Student: The target is large ribosomal subunit protein uL23 from Verrucomicrobiota.

Target sequence: MNEPYDIIDTVRLTEKATLLAEKENKYVFRVKPHANKTQIKQAIERLFKKTVVAVNTCNYAGKKKRERTAAFGHKSDWKKAIVTLKAGDKIELA

Starting binder: HKKLLVRRMKRAYKRQKRKNKREIRKLKRKYKHHGNRGRLIVQMQIMNNRAQMRSMKRQIKKVAQ

Predicted structure:
């Protein structure tokens, strides 16, 4: 059985992400580049049992570093997802 | 007395910080073998705790001014 939250790589824990969570009830995730907004919404709602009102995404290319070897790998592309939860629906995991 | 209030708020901040650290330690143990789902749950709780602590610190700064 495919788990819908497998498209989510990590929760971004930067200072900017913390500000968004504190002030705007928005949470920043790193997700698979092929994930669409519907998949992201479903994954977050199922994983955290909260209502998602908006998803905004931005694609990022993985960095290349070929200065010394041709074998040096390309870092994977990724997608940033900014997920807005329903007002008053802080993520409560207990 | 503004200084007394600020002192009380700083103590509450320190208490909550210690409580948050204990909670994260427990949550990591609980989800140690739960794969990606468990890792994400722990990360989200860390984010919530950081947002809470930032909000508390901002409130202390407002009162202290």

Every structure and binding outcome here is computed, not measured.

Should swapping binder asparagine 36 to tyrosine, arginine 39 to lysine and arginine 50 to lysine count as a gain?

Tutor: No, predicted binding falls sharply. The original side chains hydrogen-bond to the target backbone at Ile8, Asp9 and Leu13, respectively. The mutant has no reliable pose, and the swaps' effects cannot be separated.

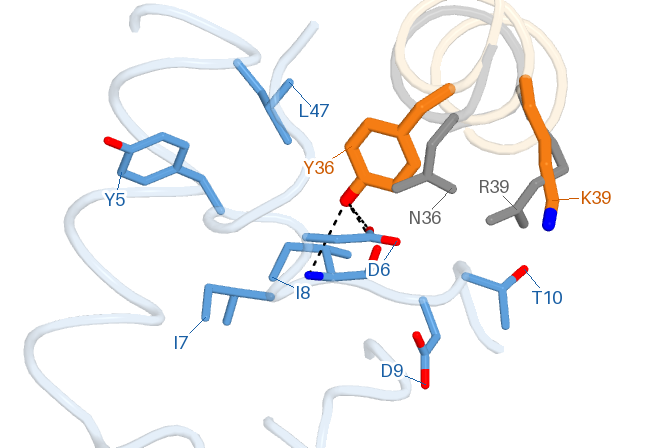
Asparagine 36 to tyrosine and arginine 39 to lysine near target Ile8 and Asp9, with old side chains gray, new ones orange and target residues blue. Here and below, any dashes link polar atoms that lie close in one sampled model; the text goes by what most predictions agree on, which may be fewer bonds.

Student: Do arginine 37 to phenylalanine, methionine 47 to asparagine and arginine 50 to leucine weaken the binder?

Tutor: Yes, it is predicted to be much weaker, with no dependable placement. Binder Arg37 originally touches target Tyr5 and Leu47, while Met47 nestles among target Leu13, Ala17, Thr18, Ala21 and Tyr27. Polar asparagine may suit that greasy patch poorly, and leucine cannot make Arg50's hydrogen bond.

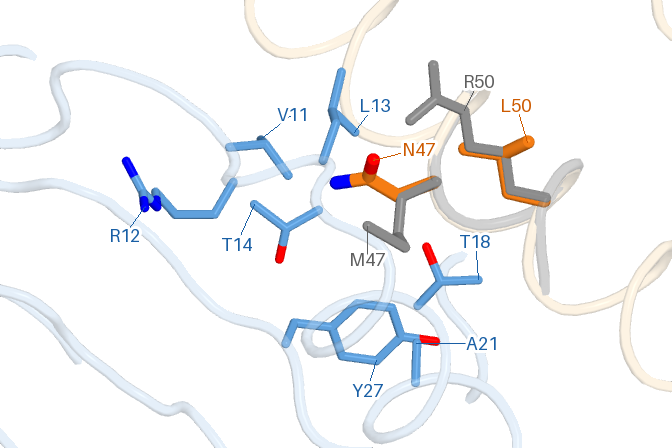
Methionine 47 to asparagine and arginine 50 to leucine, overlaid on the parent pose near target Leu13 and Tyr27.

Student: How does leucine 40 to glutamine with arginine 58 to histidine compare with the parent sequence?

Tutor: It probably underperforms badly, and its pose is uncertain. Binder Leu40 rests against target Ile8, Thr10 and Leu47, and Arg58 forms a salt bridge with target Glu22. The swaps plausibly cost both nonpolar packing and charge pairing.

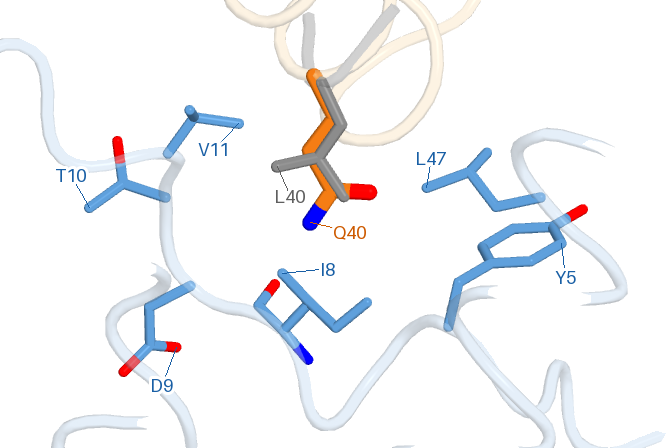
Leucine 40 to glutamine, overlaid on the parent pose near target Ile8, Thr10 and Leu47.

Student: Is asparagine 36 to tyrosine alone a gain-of-binding mutant?

Tutor: No, it is predicted to lose binding. Tyrosine may be too long to reproduce asparagine's hydrogen bond to the backbone of target Ile8, though no trustworthy pose shows this.

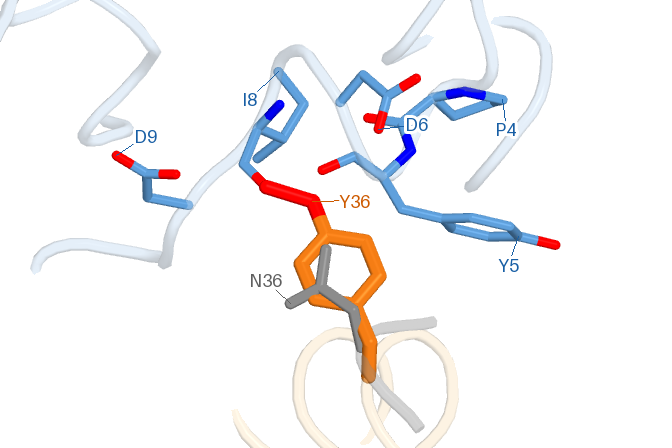
Asparagine 36 to tyrosine near target Tyr5, Ile8 and Asp9.

Student: Might methionine 47 to glutamine, arginine 50 to alanine and alanine 51 to histidine make a weaker binder?

Tutor: Yes, far weaker in the prediction, with no settled pose. Binder Ala51 sits against target Ala21 and Glu22, where histidine may crowd. Losing Met47's hydrophobic surface or Arg50's hydrogen bond could matter just as much.

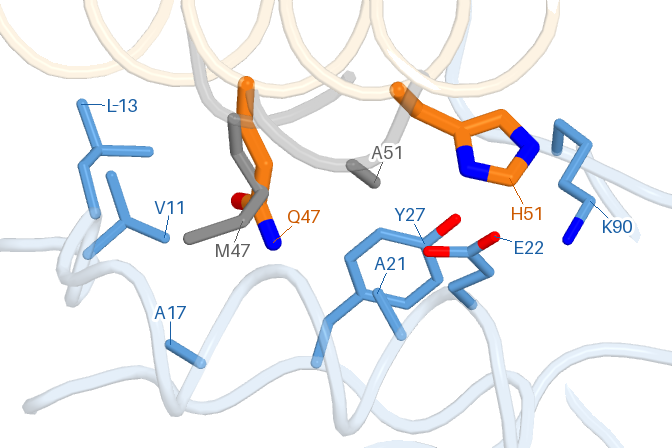
Methionine 47 to glutamine and alanine 51 to histidine near target Ala21, Glu22 and Tyr27.

Student: Evaluate asparagine 48 to methionine against the parent sequence.

Tutor: It probably outperforms the parent, and the swap is kept. Asparagine hydrogen-bonds to target Tyr27 and the backbone of Ile91; methionine instead lies against Tyr27. Buried polar groups must shed water, so nonpolar packing may be the better bargain here.

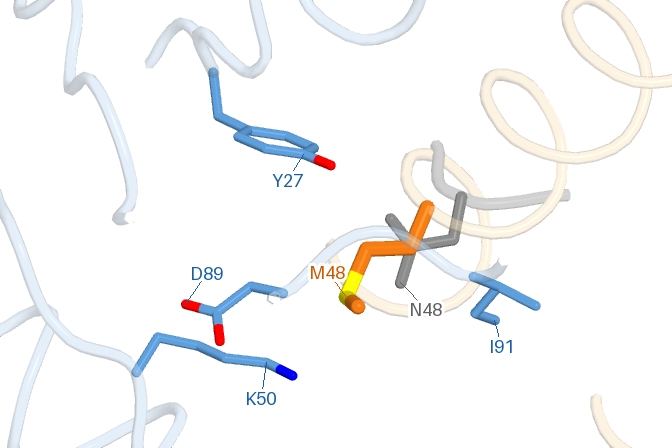
Asparagine 48 to methionine near target Tyr27 and Ile91.

Student: Should arginine 54 to leucine with lysine 62 to alanine be considered a gain?

Tutor: Yes, predicted binding improves, and both carry forward. Binder position 54 gives up salt bridges to target Glu15 and Glu22 but still touches Leu19 and Glu22. Leucine may cover that surface with less loss of flexibility. Position 62 makes no lasting contact, though alanine could stabilize the helix.

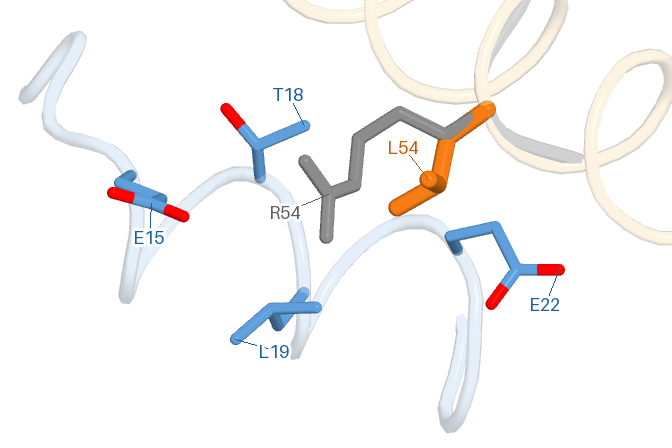
Arginine 54 to leucine near target Glu15, Leu19 and Glu22.

Student: Is the binder weaker with isoleucine 41 to tyrosine and alanine 51 to tyrosine?

Tutor: Yes, it is expected to be far weaker. Binder Ile41 meets target Leu47, and Ala51 lies against a target helix. The rings may not fit, but the mutant cannot be placed reliably.

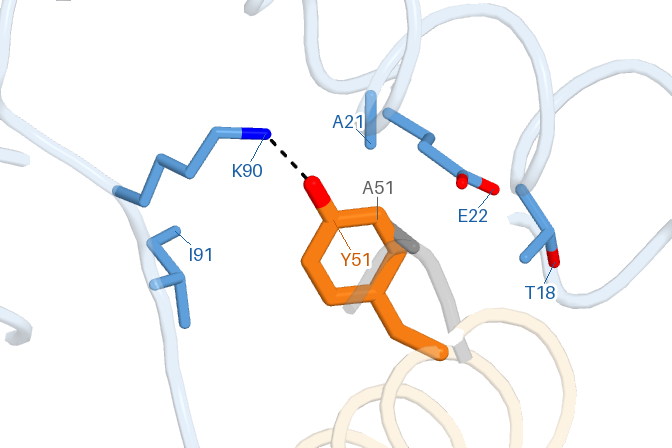
Alanine 51 to tyrosine near target Ala21 and Glu22.

Student: How does methionine 9 to arginine with arginine 39 to asparagine fare?

Tutor: It probably underperforms the parent sequence. Binder Met9's packing against target Leu93 disappears, as does Arg39's hydrogen bond to the backbone of target Asp9. Binder Gln52 and Met56 also release target Ile91 and Leu93, suggesting a looser hold on the target's tail.

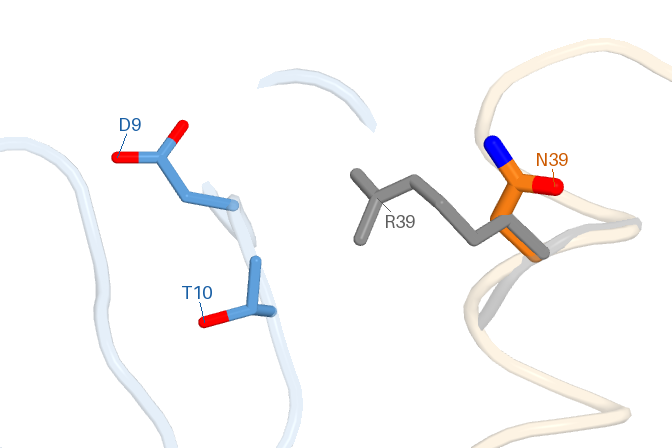
Arginine 39 to asparagine near target Asp9 and Thr10.

Student: Does asparagine 36 to tyrosine gain binding in the present parent sequence?

Tutor: No, computed binding drops again. This time the ring settles against target Tyr5, which apparently does not repay the lost hydrogen bond to Ile8.

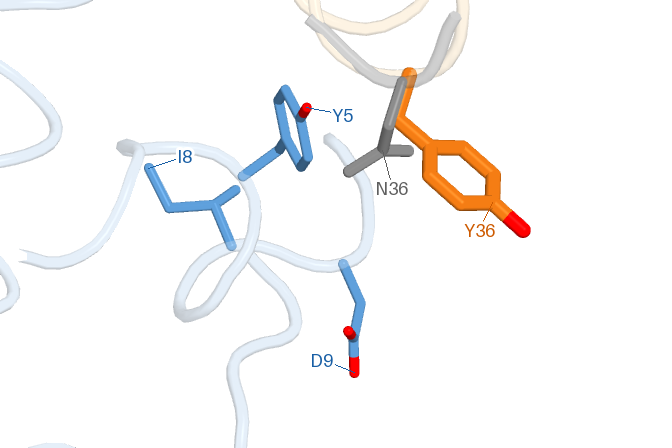
Asparagine 36 to tyrosine beside target Tyr5 and Ile8.

Student: Would asparagine 36 to histidine, methionine 44 to phenylalanine and methionine 53 to glutamate weaken binding?

Tutor: No, it is predicted to be stronger, and all three join the parent sequence. Binder His36 preserves the bond to target Ile8 and adds contact with Asp9. Phe44 keeps methionine's aromatic neighbors, target Tyr27, Phe29 and Phe48, and also reaches Lys50 and Leu85, perhaps filling the pocket better. Binder position 53 stays off the interface. No single swap can claim the credit.

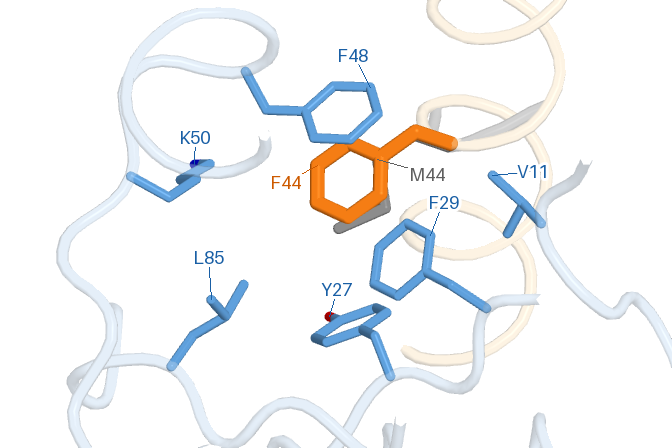
Methionine 44 to phenylalanine among target Tyr27, Phe29 and Phe48.

Student: Evaluate lysine 30 to glutamate.

Tutor: It probably matches the parent sequence, and is not kept. Neither side chain steadily touches the target, which may explain why reversing the charge matters so little.

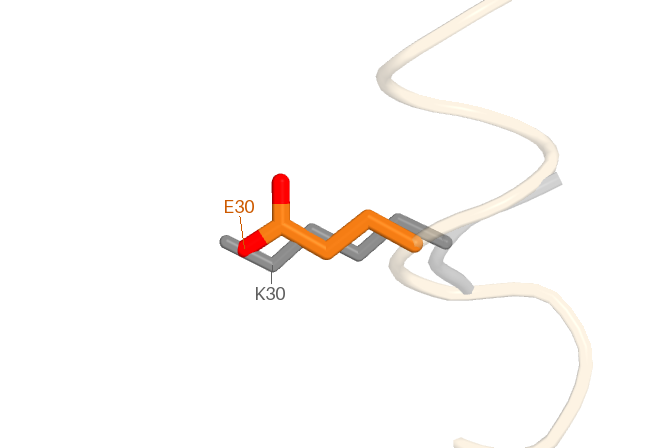
Lysine 30 to glutamate, with no target residue close enough to draw.

Student: Is arginine 39 to serine with arginine 58 to methionine a gain?

Tutor: No, the predicted loss is large. Binder position 39 has no steady contact in this parent or the mutant. Met58 only grazes target Glu22 and Lys23, so the missing Glu22 salt bridge is a suspect. Binder Met9 and Gln16 also lose the target's tail.

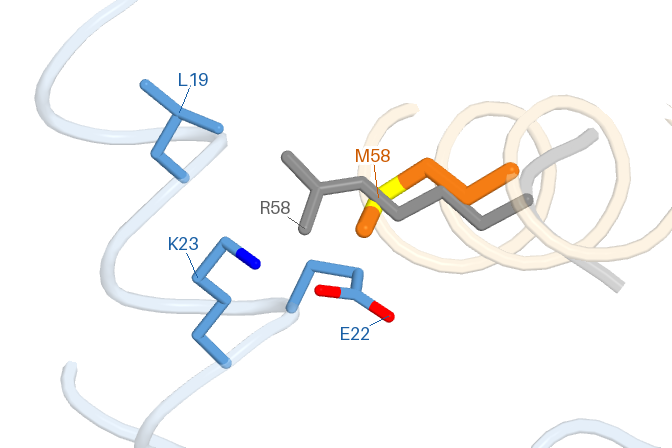
Arginine 58 to methionine near target Glu22 and Lys23.

Student: Does alanine 51 to proline make a weaker binder?

Tutor: Yes, much weaker as modelled. Proline still touches target Ala21 and Glu22, but it lacks the backbone hydrogen a helix needs. A distorted helix could explain why binder Met9 and Gln16 lose their tail contacts.

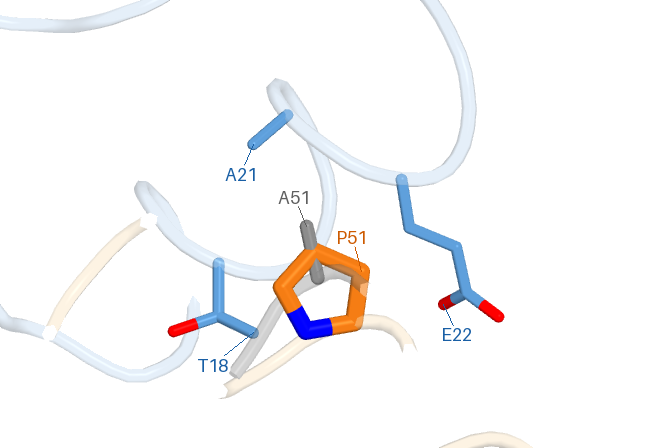
Alanine 51 to proline near target Thr18, Ala21 and Glu22.

Student: How does arginine 39 to threonine with serine 55 to tryptophan compare?

Tutor: It probably falls far below the parent sequence, and no convincing pose emerges. Binder Arg39 has no stable partner, whereas Ser55 sits against target Glu22, where tryptophan may be too bulky.

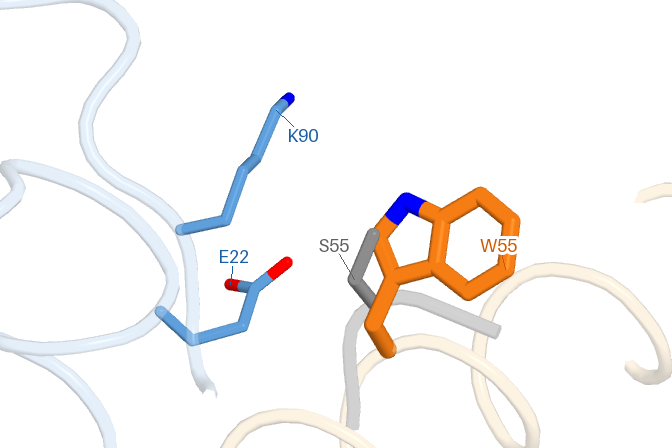
Serine 55 to tryptophan near target Glu22 and Lys90.

Student: Do leucine 40 to phenylalanine, alanine 51 to arginine and leucine 54 to tyrosine bring a gain?

Tutor: No, predicted binding drops steeply. All three enlarge side chains already touching the target, at Ile8, Ala21 and Leu19 respectively, among others. Crowding is plausible, but the new contacts are unknown.

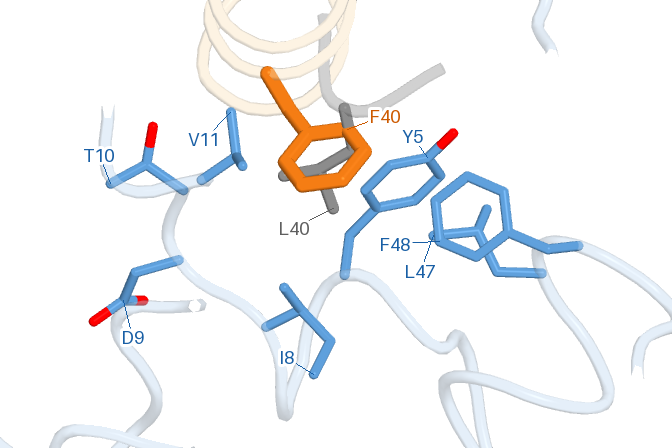
Leucine 40 to phenylalanine near target Ile8, Thr10 and Leu47.

Student: Is binding weaker with asparagine 49 to histidine, leucine 54 to arginine and glutamine 59 to lysine?

Tutor: Yes, it is predicted to be far weaker. Binder Arg54 regains salt bridges to target Glu15 and Glu22, but Lys59 loses glutamine's hydrogen bonds to the backbone of target Ile91 and Leu93, and other tail contacts go too. Position 49 touches nothing steadily. The restored bridges apparently cannot compensate.

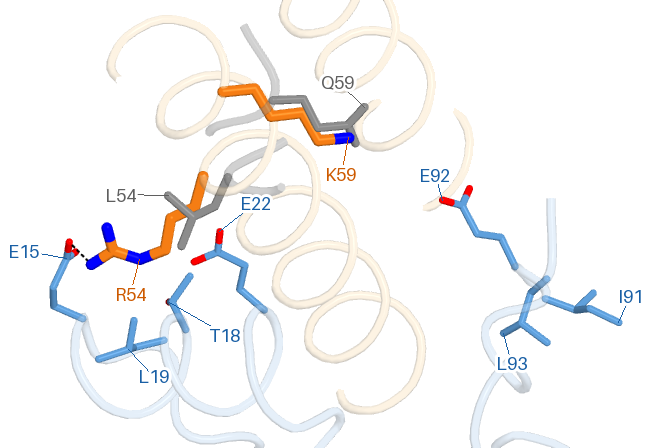
Leucine 54 to arginine and glutamine 59 to lysine near target Glu15, Glu22, Ile91 and Leu93.

Student: Evaluate phenylalanine 44 to methionine with arginine 50 to methionine.

Tutor: This mutant probably underperforms the parent sequence. Binder Met44 picks up target Val11 but loses Lys50 and Leu85. Binder position 50 trades its bond to the backbone of target Leu13 for contact with Thr18. Either could contribute.

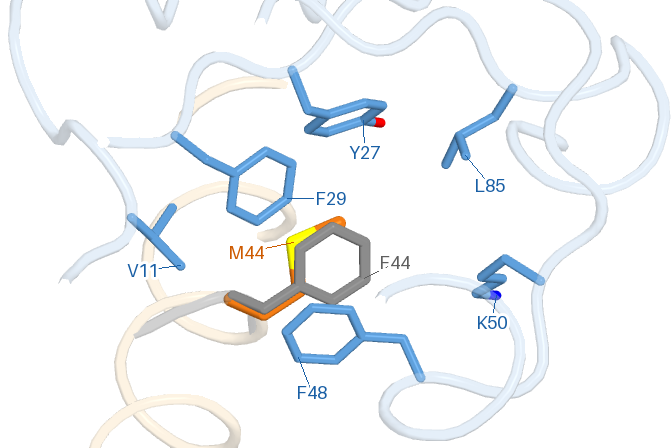
Phenylalanine 44 to methionine near target Val11, Tyr27, Phe29 and Phe48.

Student: Should isoleucine 60 to valine be considered a gain?

Tutor: No, predicted binding is about the same, so isoleucine stays. It rests on target Leu93, which the shorter valine only brushes, suggesting that this contact contributes little.

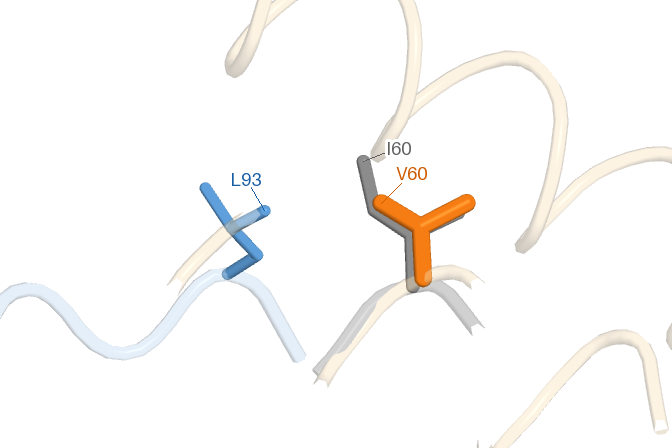
Isoleucine 60 to valine beside target Leu93.

Student: Which design is best overall?

Tutor: The one carrying His36, Phe44, Met48, Glu53, Leu54 and Ala62. It has a confidently modelled interface and is predicted to bind far better than the start.

Final binder: HKKLLVRRMKRAYKRQKRKNKREIRKLKRKYKHHGHRGRLIVQFQIMMNRAQELSMKRQIKAVAQ

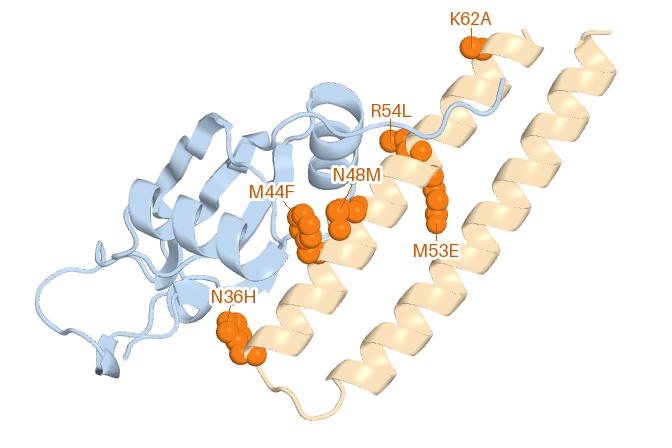
The final complex, with the target pale blue, the binder pale orange and changed side chains as orange spheres.

Student: What does this target want from a binder?

Tutor: The predictions favor a hydrophobic helix face built from binder Leu40, Ile41, Phe44, Met47, Met48 and Leu54, with the ring at 44 in the target's aromatic pocket. Around it, they favor hydrogen bonds to the target backbone from binder His36, Gln43, Arg50 and Gln59, a positive charge at 58 facing target Glu22, and Met9 and Gln16 against the target's tail.

They disfavor tyrosine at 36 and proline at 51. Less certainly, since those swaps come in combinations, they disfavor polar residues at 40 and 47, aromatic rings at 40 and 41, and bulk at 51 and 55, where small side chains seem to fit best.